Fitting a nanobody to the helix and strands of a DUF4258 protein

A binder at this site has to meet two kinds of chemistry at once. The target, a DUF4258 domain-containing protein from a Thermoprotei archaeon, presents a helix bearing histidine and arginine side chains next to strands rich in isoleucine. Covering the strands can shield nonpolar surface from water, but any polar group buried along the way needs a new partner. No laboratory measurement is involved here: all structures are predictions, and each effect is judged from the computed interface.

The target sequence is: MRIIYSLHALERMRQRGIDKKLVTLCIQDSDKSEEIEGVYRCIKKIDNKVIITIYKQENDKFIVITAYLSSRLHKYLG

The starting nanobody is: QVQLQESGGGLVQPGGSLRLSCAASGSFRSFLAVGWYRQAPGKQRELVAAIYGPLGTDYADSVKGRFTISRDNAKNTVYLQMNSLKPEDTAVYYCTAESTTGSSYYWGQGTQVTVSS

Predicted complex (target, then binder):
């Protein structure tokens, strides 16, 4: 599995203090995942927050579009 | 070559609204994301909003709840609805598109938005 980061994703992860390990965990071991029109949203609970990663899959590559953290657990996990 | 054309800028009073449009010469399926950046005089260019499909939009914290990005695939156009405008929203707004690999951006020429009494 190969994870590639868009320029947008790198900028937003830097601003939000999100490292690539958290994104990898979210993609590989999500608590919840959904796909619409080739775009995926995966959600992983980390302590009292969730990490949300938006990515597109292209053959054997995962192209990360953005990632963010939220404390709104019920919004994302139900 | 990708060309992006912005429209809808102008002068508006505080609390007012504007809707920006960005038309692309190619299909939006040819981009990883389409969005808006802005630059005020003496400041660095900053993200305003981006859209990458029905599952995802991204907004700068300063515009959340006031601005909405949307996409019309049939018209190959992205919109930015700007409500509750403030003087600090004054800037040149640029439409941007990110290449399918996420390795580069394409930029429009920009449209001026001025929020002043």
């Amino acid at each position: 599995m190969r994870i590639i980061y868009s320029l947008h994703a790198l900028e937003r992860m830097r601003q939000r203090g999100i490292d690539k390990k958290l994104v990898t965990l979210c993609i590989q071991d999500s608590d919840k995942s959904e796909e619409i029109e080739g775009v995926y949203r995966c959600i992983k609970k980390i302590d009292n927050k969730v990490i949300i990663t938006i990515y597109k899959q292209e053959n054997d590559k995962f192209i990360v579009i953005t990632a963010y953290l939220s404390s709104r657990l019920h919004k994302y996990l139900g | 070559q990708v060309q992006l054309q912005e429209s809808g800028g102008g002068l508006v009073q505080p609390g007012g609204s504007l809707r920006l449009s960005c038309a692309a010469s190619g299909s939006f399926r040819s981009f990883l994301a389409v969005g808006w950046y802005r630059q005020a005089p003496g400041k660095q260019r900053e993200l305003v909003a981006a859209i990458y499909g029905p599952l995802g939009t991204d907004y700068a914290d300063s515009v959340k709840g006031r601005f909405t990005i949307s996409r019309d695939n049939a018209k190959n156009t992205v919109y930015l609805q700007m409500n509750s405008l403030k003087p600090e929203d004054t800037a040149v707004y640029y439409c941007t598109a990110e290449s399918t690999t996420g390795s580069s951006y394409y930029w429009g020429q920009g449209t001026q938005v001025t929020v002043s009494s």

Residues are numbered sequentially along each chain, without an antibody numbering scheme. Each variant is compared with the baseline, the best design up to that point.

The first edit, T100→I, alters a CDR3 threonine that only grazes the target's I63. The variant ranks worse and has no reliable predicted placement. Such a marginal contact does little to explain the loss.

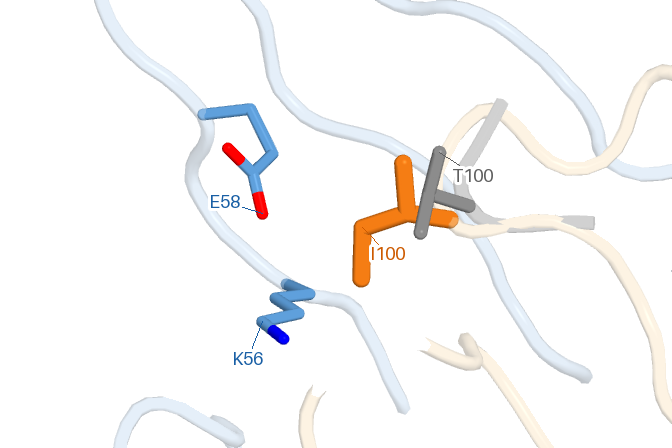
T100→I is shown near target K56 and E58, with the old side chain gray, the new one orange and target residues blue. These views use one predicted model apiece and draw its polar contacts as dashes; the text counts only contacts that most of the models share.

In CDR2, P54→N replaces a proline that rests against target I36 and E37. Predicted affinity is much lower, and the binding arrangement becomes uncertain. Proline offers both a nonpolar ring and a restrained backbone, and the flexible, polar asparagine probably supplies neither.

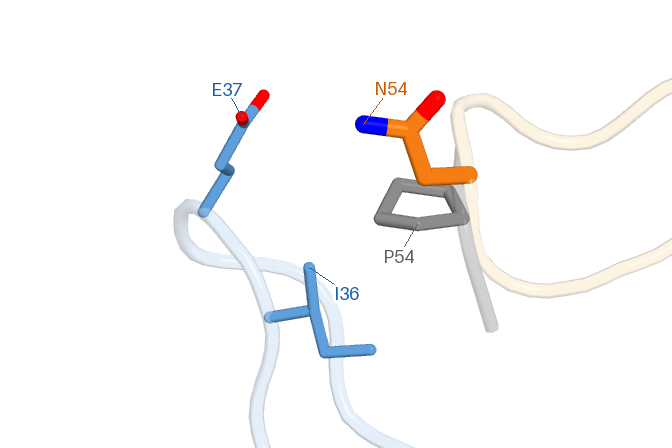
P54→N is shown with target I36 and E37.

F28→I changes a CDR1 residue that has no consistent contact with the target. The predicted effect is about neutral, and the baseline is kept. Isoleucine makes no lasting contact either, which suggests that this position lies outside the interface.

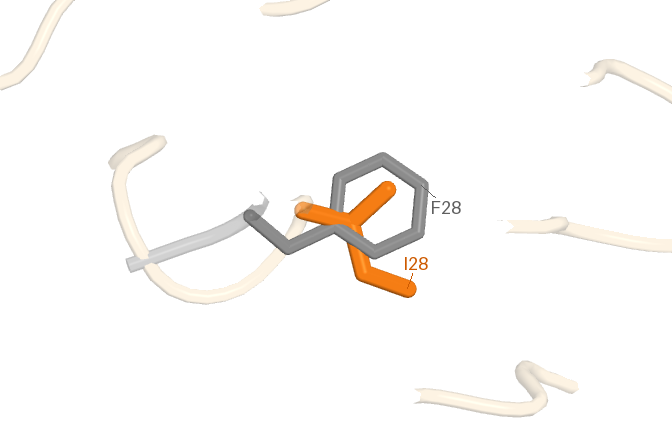
F28→I is shown, with no target residue near enough to draw.

The edit L55→G removes a CDR2 side chain that lies across target E34, E35, I36, V39 and Y40. This variant comes out far behind in the prediction, with no dependable docking. Glycine likely leaves that surface uncovered while also loosening the loop.

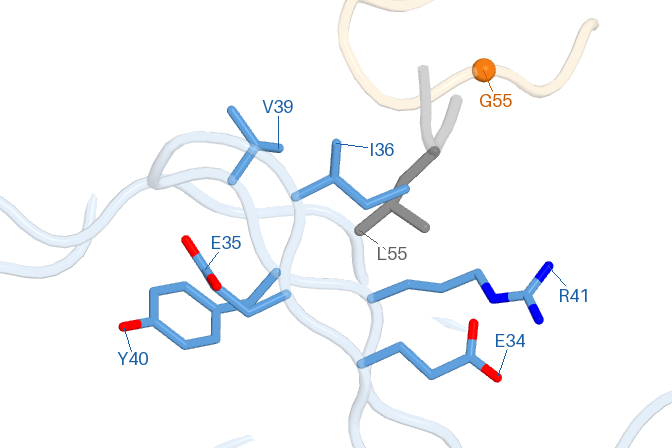
L55→G is shown with target E34, E35, I36, V39, Y40 and R41.

D58→S concerns a CDR2 aspartate that leans on target H8, hydrogen bonds to H8 and T66, and forms salt bridges with R12 and R16. The variant ranks far worse, and the prediction cannot place it with confidence. Serine can hydrogen bond, but it is shorter and uncharged, so it presumably cannot satisfy the arginines.

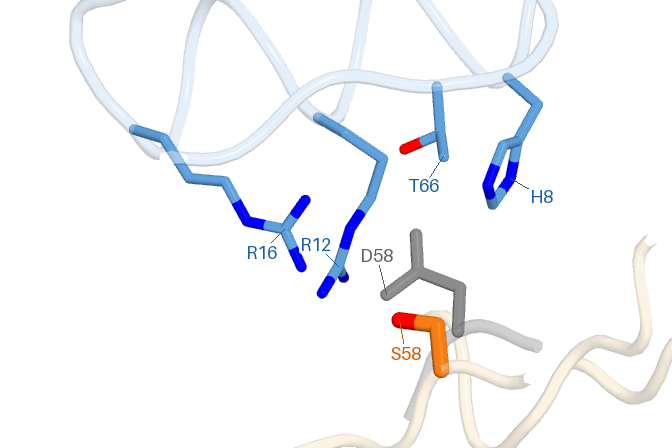
D58→S is shown with target H8, R12, R16 and T66.

In CDR3, Y105→D replaces a tyrosine that covers target L7 and H8 and hydrogen bonds to the H8 backbone. The predicted effect is strongly negative, and no convincing complex emerges. Aspartate probably lacks the reach for that bond, and it puts a charge where a ring sheltered leucine.

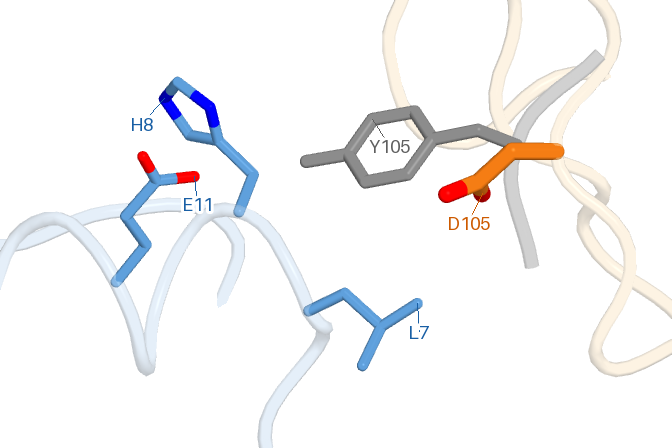
Y105→D is overlaid on the earlier design's pose, with target L7, H8 and E11.

Y52→A trims a CDR2 tyrosine that sits against target I54, I65 and T66. The variant ranks better and becomes the baseline. Alanine keeps only the I65 contact, while the binder's D58 settles against T66 and its L55 trades target V39 and Y40 for R41. The ring may have been too bulky to let the loop seat well, so a residue with a broad footprint need not be the best fit.

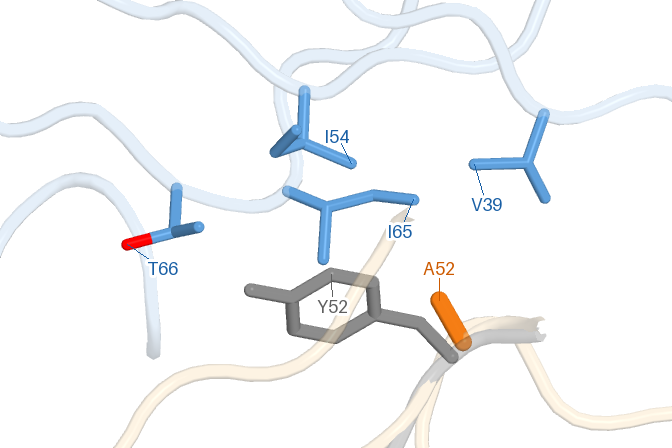
Y52→A is shown with target V39, I54, I65 and T66.

G56→F adds a ring to CDR2 where glycine just brushes target I54. Predicted affinity is lower. The phenylalanine reaches target H8, I54, I65 and T66, but the binder's D58 loses both its hydrogen bond and its packing with T66. The new contacts seem to come at the expense of more useful ones.

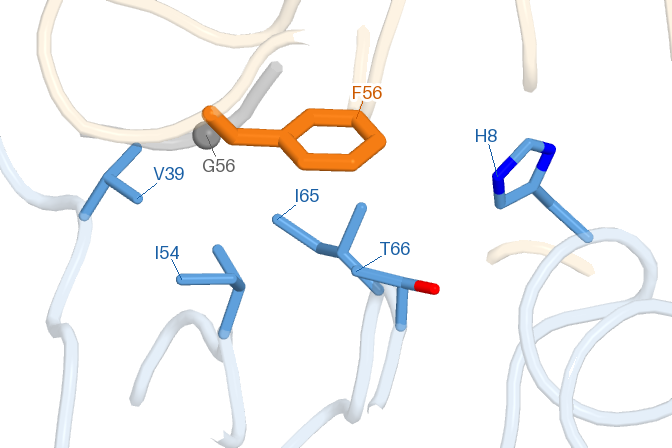
G56→F is shown with target H8, V39, I54, I65 and T66.

The CDR1 edit A33→I enlarges a residue that is only lightly in touch with target I65. The variant ranks about level, so alanine stays. Isoleucine meets target H8 and I65, and the binder's L55 regains target V39, but the backbone hydrogen bond from binder G102 to target L7 disappears. Gains and losses may simply cancel.

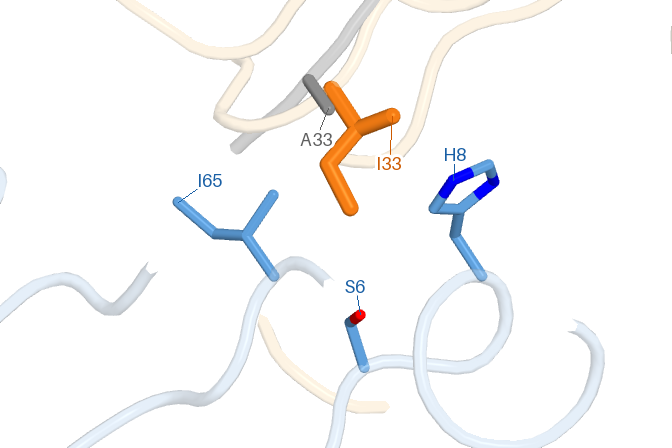
A33→I is shown with target S6, H8 and I65.

D58→E lengthens the binder's acid that links target H8, T66, R12 and R16. It comes out behind in the prediction. Glutamate preserves those links, and the binder's A33 and P54 pick up target H8 and V39. However, binder L55 leaves target E35, and backbone hydrogen bonds from binder Y59 to target R12 and from binder G102 to target L7 are lost. The extra methylene apparently keeps the charge paired by shifting the rest of the binder.

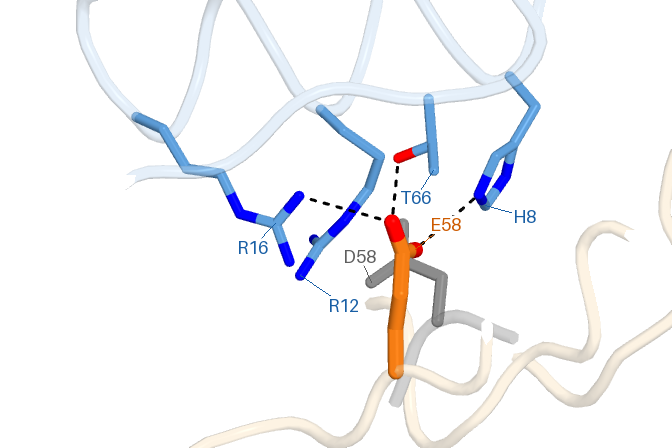
D58→E is shown with target H8, R12, R16 and T66.

S104→R puts a long, positive side chain on a CDR3 position that skims target L7. The predicted effect is positive, and the edit is carried forward. Arginine makes the same faint contact as serine, so the contacts do not account for the gain.

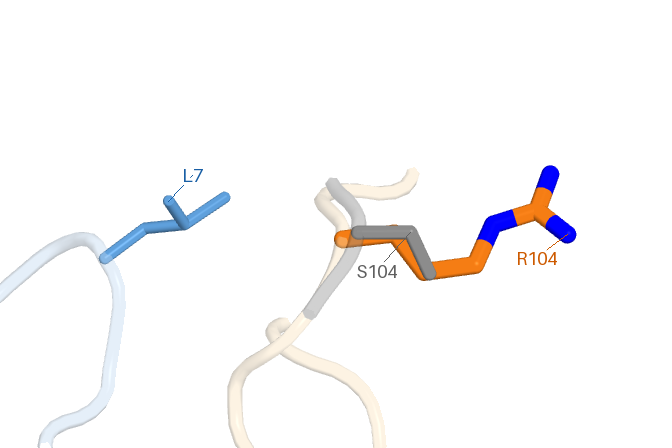
S104→R is shown with target L7.

A50→L extends a CDR2 residue that scarcely reaches target H8. Predicted affinity is higher, and this edit joins the baseline too. Leucine now lies against the histidine with no contact lost elsewhere, probably filling a gap without displacing its neighbours.

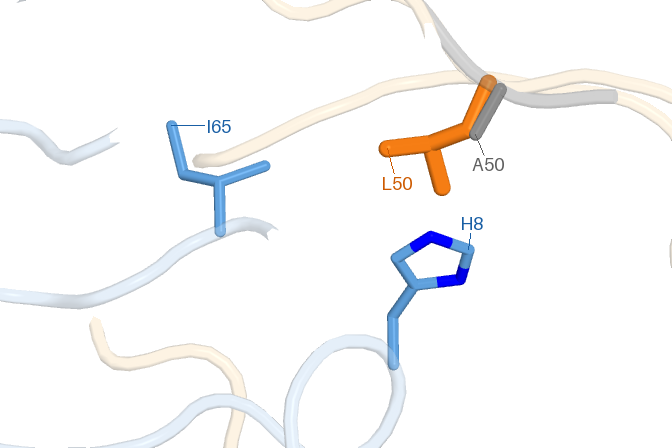
A50→L is shown with target H8 and I65.

In CDR1, L32→F replaces a leucine nestled against target K56, I63 and I65. The variant ranks much worse, and its position on the target is unresolved. Both residues are hydrophobic, so the likely problem is shape, with a broad, rigid ring fitting poorly where a branched chain sat.

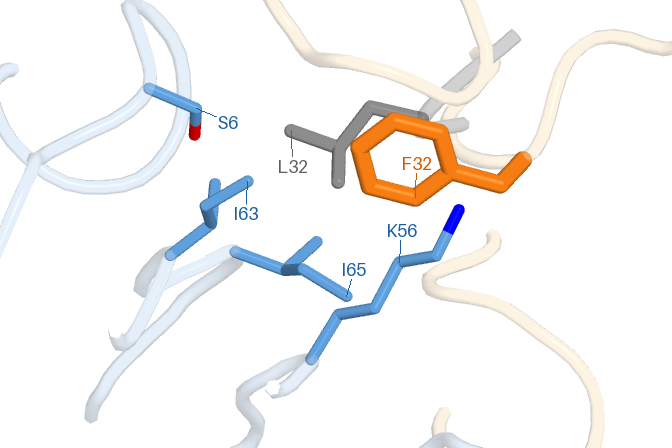
L32→F is shown with target S6, K56, I63 and I65.

E98→D shortens a CDR3 glutamate that hydrogen bonds to the backbone of target H8. Predicted affinity is far lower. Aspartate makes only glancing contact with target S6 and H8, and the binder's D58 loses its hold on H8. New hydrogen bonds from binder Y37 to target H8 and E11, and a contact between binder L50 and target T66, do not compensate. Backbone NH groups at the start of a helix often need an acceptor, and the shorter acid seems unable to reach this one.

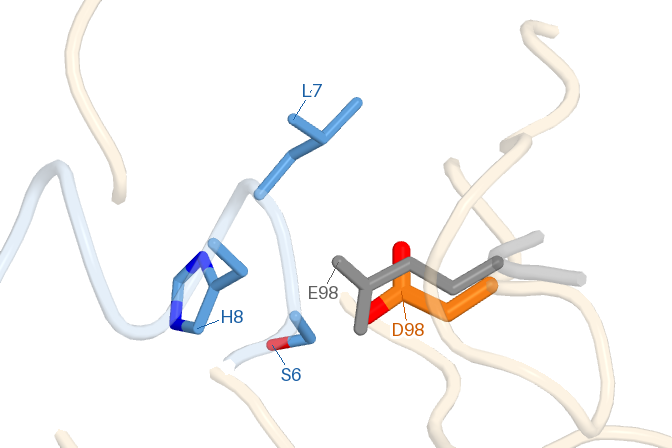
E98→D is shown with target S6, L7 and H8.

S103→R changes another CDR3 serine at the fringe of target L7. The predicted effect is negative. Arginine remains peripheral, and the binder's D58 stops resting against target H8, though the connection is unclear. The contrast with binder position 104 argues against a general benefit from positive charge on this loop.

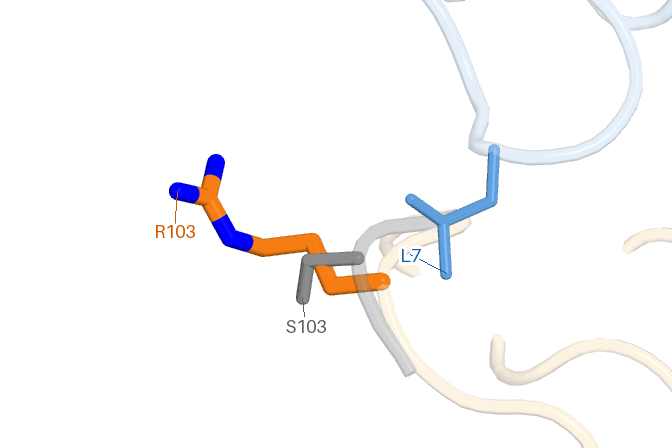
S103→R is shown with target L7.

D58→K reverses the charge of the binder residue that bonds with target H8 and T66 and pairs with R12 and R16. The variant comes out far behind in the prediction and cannot be placed reliably. The arginines would be expected to repel lysine. Together with the serine and glutamate variants, this suggests that negative charge matters most here, followed by length.

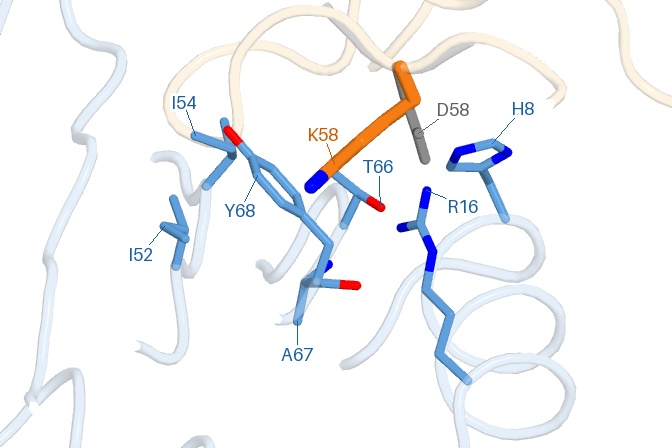
D58→K is overlaid on the earlier design's pose, with target residues including H8, R16, I54 and T66.

A52→N puts an amide in place of the CDR2 methyl group that touches target I65. It ranks far worse, leaving the bound arrangement in doubt. Asparagine may bury an unpartnered polar group against isoleucine. Since alanine also outranks tyrosine, the position seems to suit something both small and nonpolar.

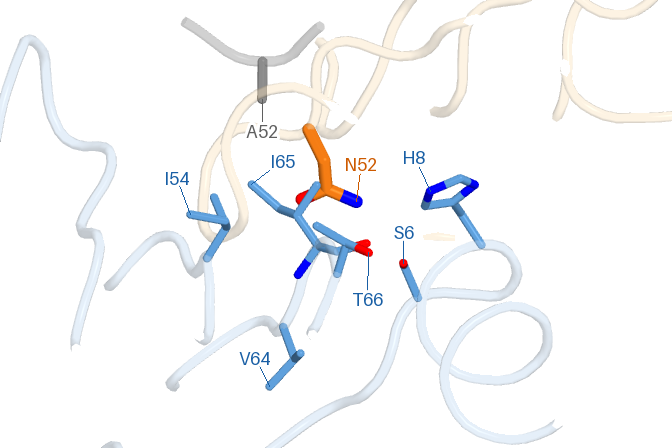
A52→N is overlaid on the earlier design's pose, with target residues including H8, I54, I65 and T66.

The best design overall carries Y52→A, S104→R and A50→L. It ranks far better than the start and has a confidently predicted interface, which also includes a salt bridge between framework R71 and target E37.

Its sequence is: QVQLQESGGGLVQPGGSLRLSCAASGSFRSFLAVGWYRQAPGKQRELVALIAGPLGTDYADSVKGRFTISRDNAKNTVYLQMNSLKPEDTAVYYCTAESTTGSRYYWGQGTQVTVSS

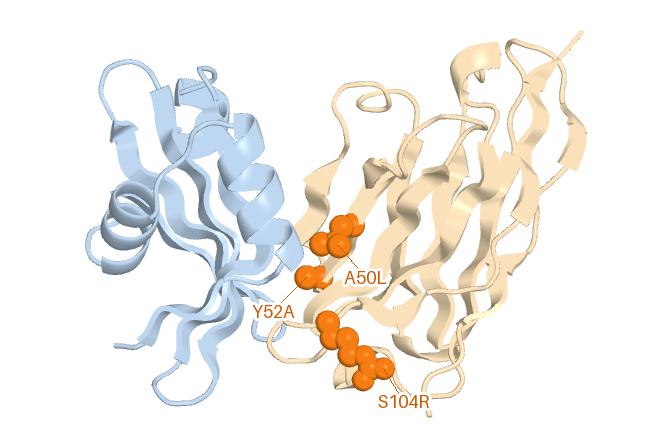
The final complex is shown with the target pale blue, the binder pale orange and the side chains that differ from the start as orange spheres.

Against the target's helix, the predictions favor acids of particular lengths: aspartate at binder position 58 for target R12, R16, H8 and T66, and glutamate at 98 for the H8 backbone. They also favor the binder's Y105 over target L7 and its L50 against target H8. Toward the strands, they favor nonpolar side chains of matched size, with leucines at binder positions 32 and 55, proline at 54 and alanine at 52. Arginine is preferred at binder position 104, without an evident reason, but not at 103. The changes to avoid are rings at binder positions 32, 52 and 56, asparagine at 52 or 54, isoleucine at 100, stripping away L55 or Y105, and altering the charge or reach of the acids.